Nanobody recognition of an Actinomycetota peptidase-domain protein

The target was a peptidase S24/S26A/S26B/S26C domain-containing protein from Actinomycetota, and the binder a 117-residue nanobody.

Target sequence: MSARLEPTLRGWGRVLVEGNSMLPTLRSGDRCLVRWGAPPRLGDVVVARRPDRPDRPDLLVIKRLTAREADGAWLEGDNRDGSHDSWVFGAVAEVDLLGVVRMRYRPRPSRIARAVGHC

Starting nanobody: EVQLVESGGGLVQPGGSLTLSCAASGFTFGIDKMAWYRQAPGKKRELVAFISKGGYTYYMDSVKGRFTISRDNAKNSVYLQMNSLRAEDTAVYYCAAKDYILGLLSWGQGTLVTVSS

Predicted starting complex, target first:
Amino acid sequence: MSARLEPTLRGWGRVLVEGNSMLPTLRSGDRCLVRWGAPPRLGDVVVARRPDRPDRPDLLVIKRLTAREADGAWLEGDNRDGSHDSWVFGAVAEVDLLGVVRMRYRPRPSRIARAVGHC
Amino acid sequence: EVQLVESGGGLVQPGGSLTLSCAASGFTFGIDKMAWYRQAPGKKRELVAFISKGGYTYYMDSVKGRFTISRDNAKNSVYLQMNSLRAEDTAVYYCAAKDYILGLLSWGQGTLVTVSS
């Protein structure tokens, strides 16, 4: 799953969700507000670079920070039917956690809740 | 205390088979995903296969058709059947499991598989 950057505000940005890895929290086509550089906390939804594609720094993912390991952040999609996430590409270095998704503003405004564990 | 204990590693010739087992204990709320990873000398640890609580499986491309992951929820165990082994499958194999409710990720200590003539 990936996101495209939409330039907007300093410190804030807009991203378009592509794909289904964050279902049911986010759907493909959702537009979200991101706080770039915000320190992510456990349970946040983050925008990150993929450690398995250093050749494509423009290829970003939207995933939930579900754990911190010794070698970085463990990121997972909310979709329990699977996603291409840290189970496949491993922990993501903190420097590659680019921002925290705060809300979906389209199609309808909704804050993005932090979640710890699967309930 | 959460523990994951791997077994079944050993020396095998190319084309041979092994079954790895991993027994999990200490998970209060049950186990979500269980997975096998491997790490060859000088290489990064890589996913081999995982299986979700509901039975969804994923395999890395190089092992599809040769390896089968399965789980026994009554025994809190995960298995990796490895067939048609190749020298490139030589690695330490690690079991990983994630707590269903708390989302905590735990790792075993590993079991060595050597595929050699």

The site comprised a helical segment carrying W87 and V88, strands bearing T66, E69, W74 and E76, and loops containing L42, R80 and G117. At the start, nanobody residues from the framework and all three complementarity-determining regions (CDRs) surrounded target W87. Numbering runs sequentially along each chain and follows no antibody scheme. All structures were predicted and their interfaces assessed by computation; nothing was measured. Each round altered the parent, the best design up to that point.

Round 1. Y56K, in CDR2, left the ranking about level, and the parent was kept. The tyrosine had grazed target D81 and G82, whereas lysine lay against D81 and hydrogen-bonded to its backbone. Binder W107 also gained a hydrogen bond to target E69, yet these additions brought no clear benefit.

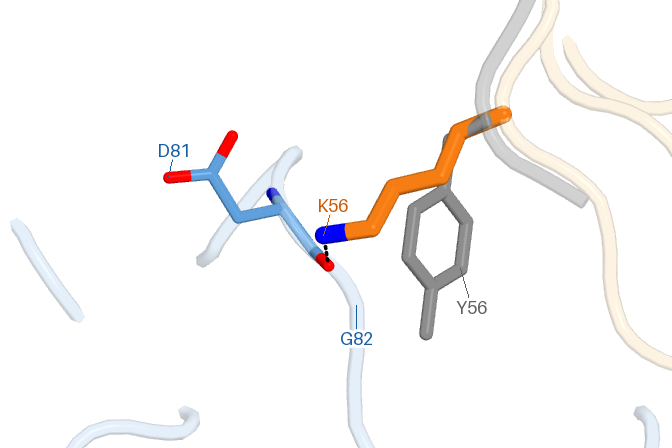
Y56K beside target D81 and G82, with the old side chain gray, the new one orange and target residues blue. Only one of the repeated predictions is pictured each time, with dashes for its possible hydrogen bonds; some don't hold up in repeat predictions, and the text doesn't count them.

Round 2. K98D, in CDR3, made predicted binding far weaker. The lysine had rested against target W87 and formed a salt bridge with E76. The variant could not be placed reliably, plausibly because an attractive charge pair had become two repelling carboxylates.

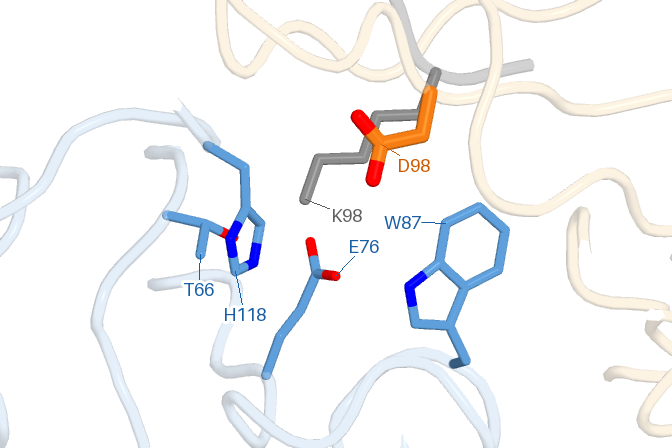
K98D with target T66, E76, W87 and H118.

Round 3. With A35V in CDR1 and Y100D in CDR3, the design ranked lower. The alanine had contacted target W87 and the tyrosine target R80. No dependable binding geometry emerged; crowding by valine or loss of the aromatic ring could each have contributed.

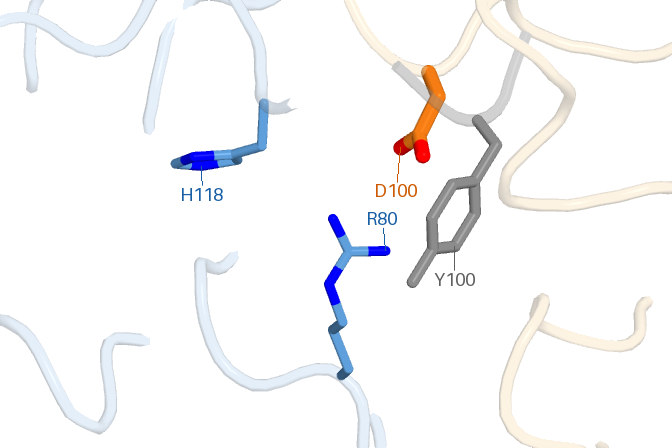
Y100D with target R80 and H118.

Round 4. A35I with K98E ranked far worse, and the binding mode was uncertain. Both original residues had touched target W87. Glutamate probably repeated the charge conflict with target E76 inferred in round 2, leaving the effect of isoleucine unknown.

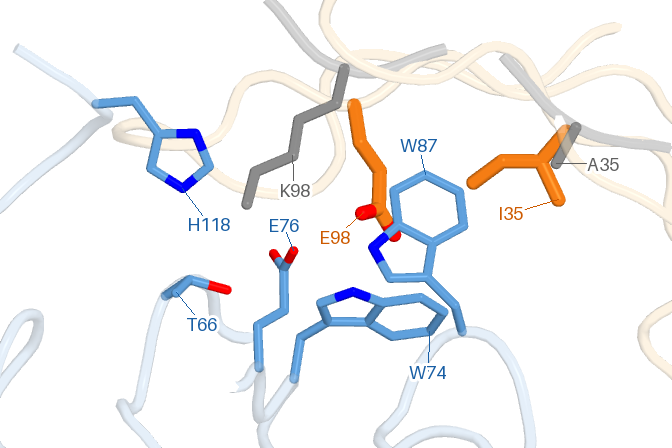
K98E and A35I overlaid on the parent's pose, with target T66, W74, E76, W87 and H118.

Round 5. K33M in CDR1, paired with Y56R, weakened predicted binding. Binder K33 had leaned on target W87, while Y56 only skimmed D81 and G82. Without a trustworthy model of the variant, the loss could not be traced to either substitution.

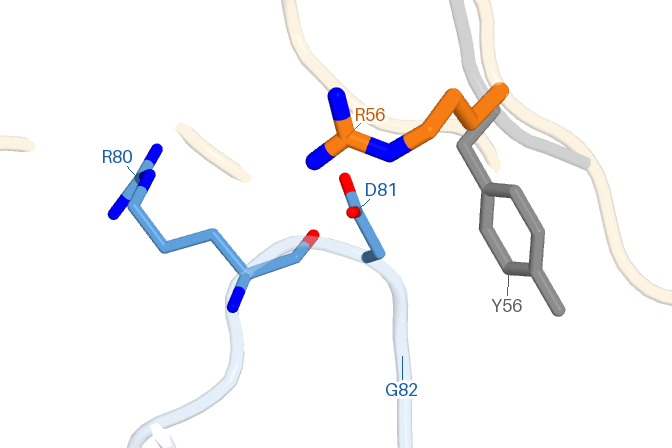
Y56R overlaid on the parent's pose, with target R80, D81 and G82.

Round 6. S52D in CDR2, together with Y100R, improved the modelled interface, and this variant became the parent. Position 52, previously without a steady contact, now brushed target R80, while position 100 left R80 for light contact with G117 and H118. Binder K33 gained a salt bridge to target E76, and W107 a hydrogen bond to target E69, so the benefit may have been indirect.

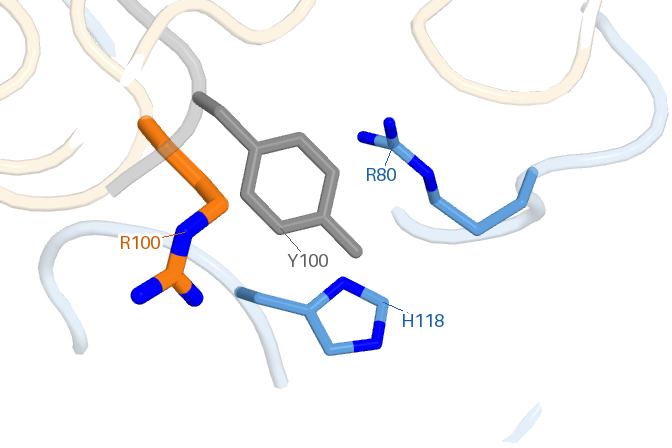
Y100R with target R80 and H118.

Round 7. D32S in CDR1 and Y58N in CDR2 together ranked worse. Serine removed a negative charge near target E76, and position 58 traded a glancing contact with V88 for equally light ones with D81, G82 and S83. The nanobody shifted, and its W107 lost hold of target E69 and W74, which perhaps outweighed any electrostatic relief.

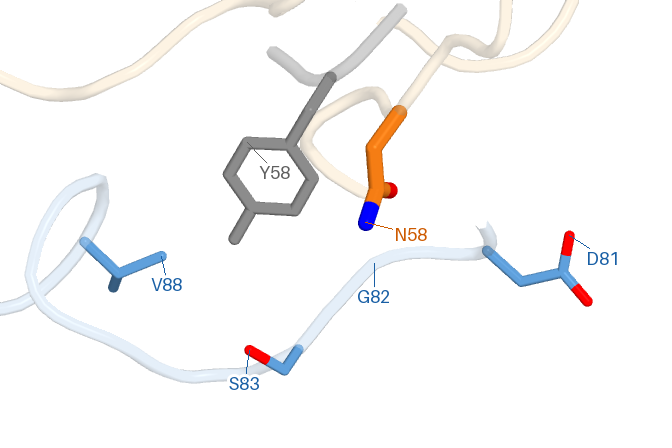
Y58N with target D81, G82, S83 and V88.

Round 8. After K33Y and the CDR3 substitution L102V, the modelled interface deteriorated sharply, leaving no convincing arrangement. Binder L102 had scarcely reached target L42, whereas K33 had engaged both E76 and W87. A neutral, bulky ring in place of that lysine was the likelier cause, though it was not tested alone.

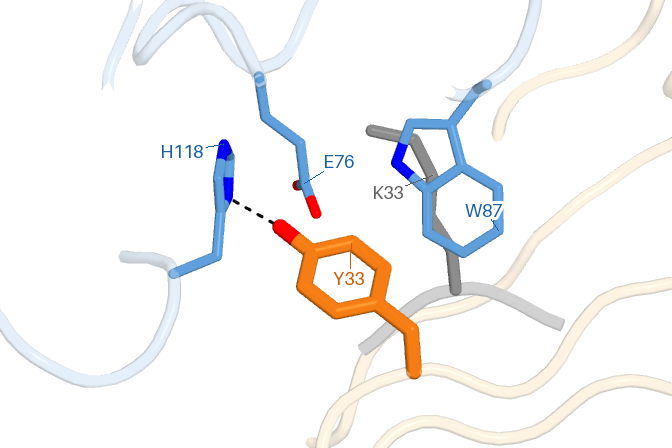
K33Y with target E76, W87 and H118.

Round 9. D32W with K98Y ranked far lower. The pair removed an acid near target E76, but also the lysine that bridged to E76 and touched T66 and W87. The complex was poorly defined, possibly because two large rings were hard to accommodate.

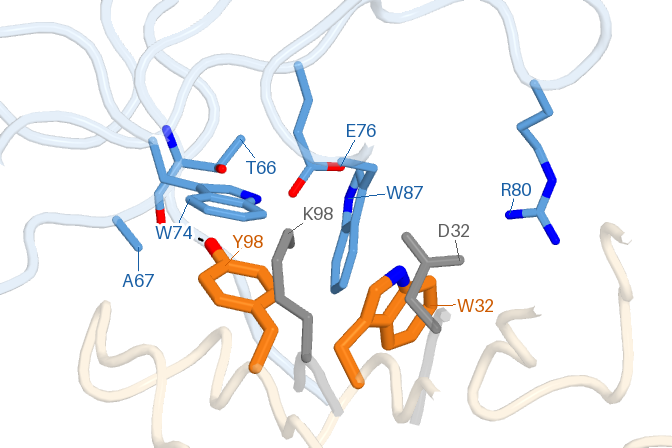
K98Y and D32W with target T66, A67, W74, E76, R80 and W87.

Round 10. A35F and Y56S gave much weaker predicted binding and no credible placement. Binder Y56 had made only marginal contact with target D81, while A35 sat against W87. Every larger residue tried at position 35 had accompanied a decline, suggesting limited room, although each came with a second substitution.

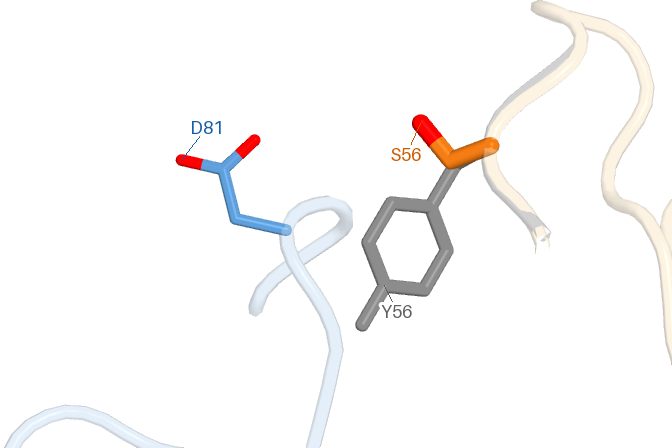
Y56S overlaid on the parent's pose, with target D81.

Round 11. D99N, in CDR3, ranked higher and was carried forward. Neither residue contacted the target steadily, so removing the charge may have let the loop settle differently. Binder L102 now met target T66, G103 formed a backbone hydrogen bond with that threonine, and L105 reached target E69. Meanwhile, target E76 lost both its unfavorable proximity to binder D32 and its salt bridge with K33.

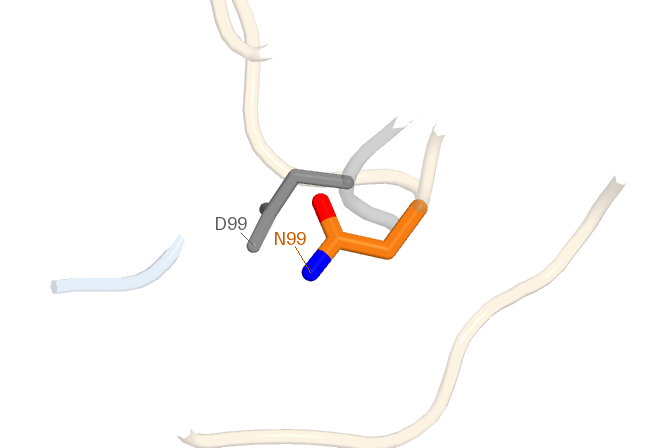
D99N, with no target residue near enough to be drawn.

Round 12. K33W combined with L102N ranked much worse. The lysine had touched target W87, and the leucine had nestled among L42, G43, T66 and A115. The variant's geometry was unresolved; excess bulk at 33 or a polar amide in a largely nonpolar patch could have been responsible.

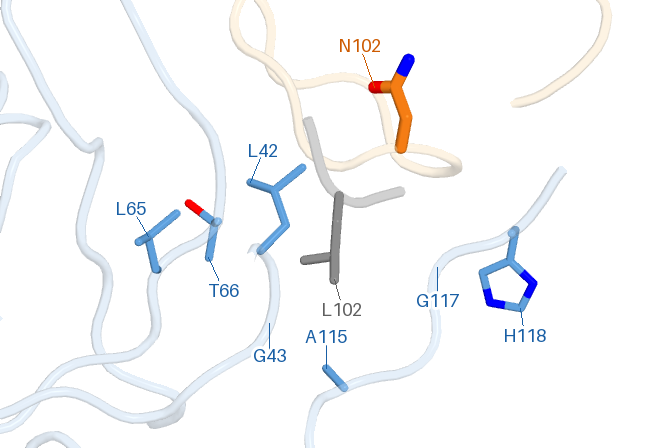
L102N overlaid on the parent's pose, with target L42, G43, L65, T66, A115, G117 and H118.

Round 13. K98L and I101T, both in CDR3, strengthened predicted binding and entered the parent. Leucine kept the contact with target W87 but gave up T66 and the E76 salt bridge. Position 101 stayed peripheral, moving from target G117 and H118 to L42, V116 and G117. Binder K33 and R100 now both paired with E76, and R100 met T66, apparently taking over the lysine's duties. The gain came although binder L102 and G103 lost their contacts with T66, and L47 its contact with target V88.

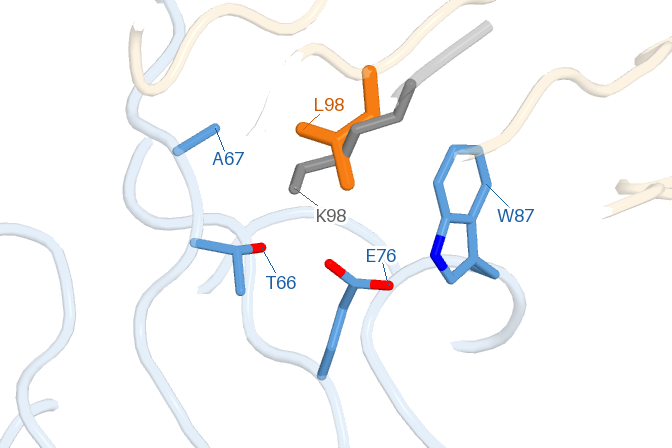
K98L with target T66, A67, E76 and W87.

Round 14. With R100Q and L105V, both in CDR3, the modelled interface deteriorated. Arginine had engaged target T66, E76 and G117, whereas neutral glutamine merely grazed V116, G117 and H118. The shorter valine kept target W74 but no longer reached W87. Either loss might have mattered, and a new contact between binder W107 and W74 did not compensate.

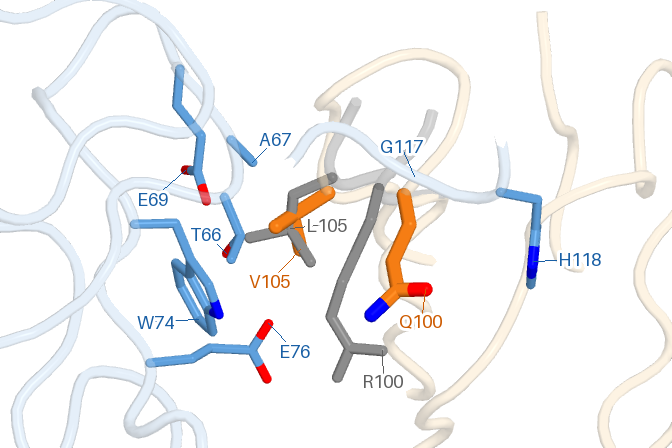
R100Q and L105V with target T66, A67, E69, W74, E76, G117 and H118.

Round 15. L98N with L105F ranked below the parent. Asparagine retained target W87 and hydrogen-bonded to E76, while phenylalanine added E69 to the existing W74 and W87 contacts. Binder R100, however, lost its E76 salt bridge and approached the like-charged target R64, a cost that probably exceeded these gains and its new backbone hydrogen bond to G117.

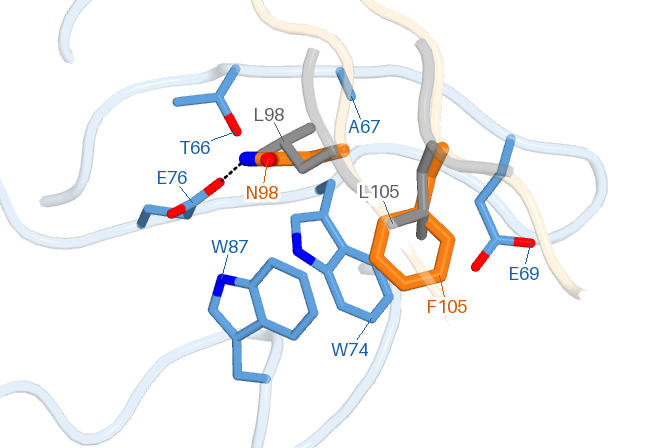
L105F and L98N with target T66, A67, E69, W74, E76 and W87.

Round 16. L102I left predicted binding essentially unchanged and was not retained. Both isomers only brushed target L42, and an added contact between binder R100 and target C119 made no evident difference.

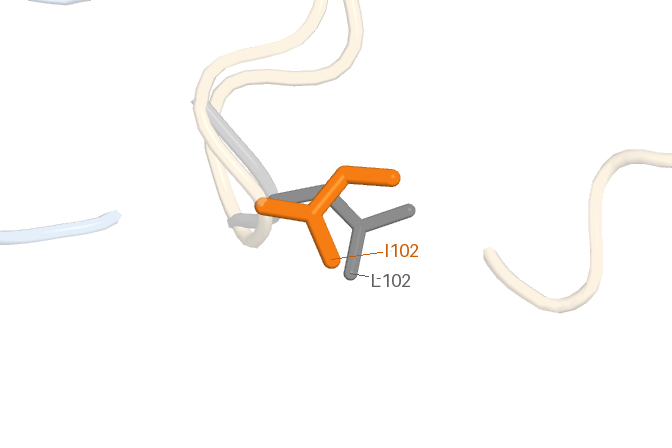
L102I, with no target residue near enough to be drawn.

Round 17. R100A ranked far lower and yielded no reliable complex. A methyl group could not supply the arginine's salt bridge to target E76 or its reach toward T66 and G117. This lone substitution suggested that the parent, now lacking K98, depended heavily on R100.

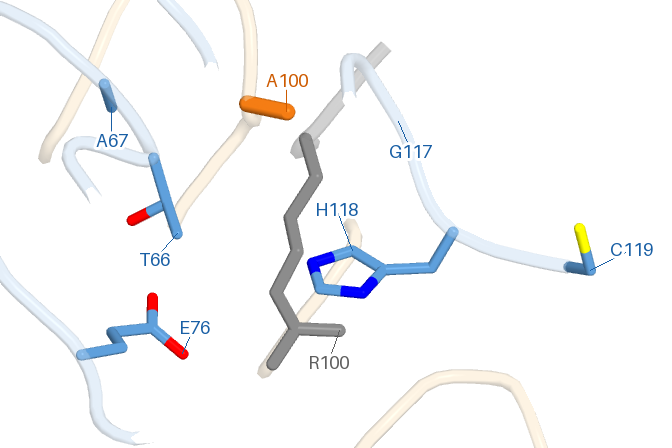
R100A with target T66, A67, E76, G117, H118 and C119.

Round 18. Y56F with L105I ranked on a par with the parent, which was kept. Phenylalanine still lay against target R80 but lacked the tyrosine's hydrogen bond to it. Isoleucine preserved the contacts with target W74 and W87 and added E69, while binder W107 also met W74. The changes were either minor or offset one another.

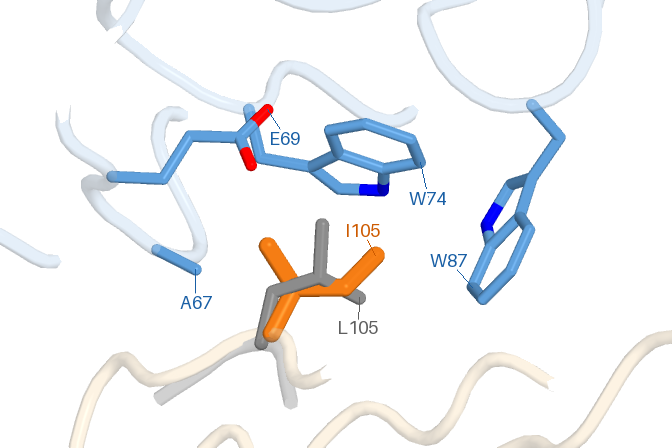
L105I with target A67, E69, W74 and W87.

The best design overall was that of round 13. It carried S52D, K98L, D99N, Y100R and I101T, ranked far above the start, and had a confidently predicted interface.

Final nanobody: EVQLVESGGGLVQPGGSLTLSCAASGFTFGIDKMAWYRQAPGKKRELVAFIDKGGYTYYMDSVKGRFTISRDNAKNSVYLQMNSLRAEDTAVYYCAALNRTLGLLSWGQGTLVTVSS

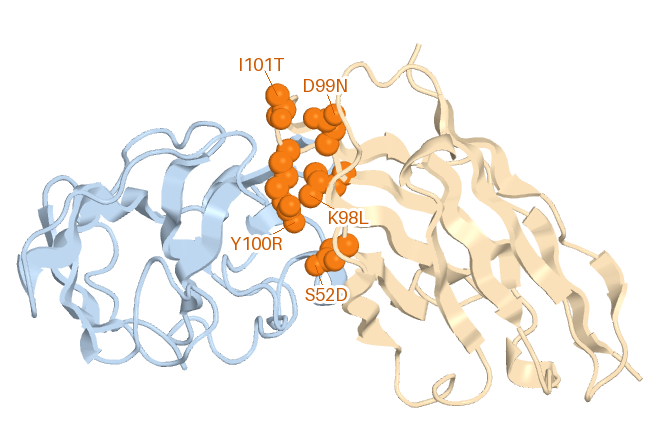
The final complex, with the target pale blue, the binder pale orange and side chains that differ from the start as orange spheres.

The predictions favored a binder that enclosed target W87 with aromatic and aliphatic surfaces, supplied here by K33, A35, Y37, L47, F50, L98 and L105. Position 35 appeared to need a small side chain, and 105 a hydrophobic one large enough to span W74 and W87. They also favored positive partners for target E76, first K98 and later K33 and R100, along with neutral asparagine over aspartate at 99. Hydrogen bonds completed the interface, from binder Y37 and G103 to the backbone of target W87 and R68, and from Y56 and W107 to target R80 and E69. The changes to avoid were an acid at 98 and loss of the arginine at 100 once it paired with E76; paired substitutions also argued, less firmly, against large rings at 33 or 35.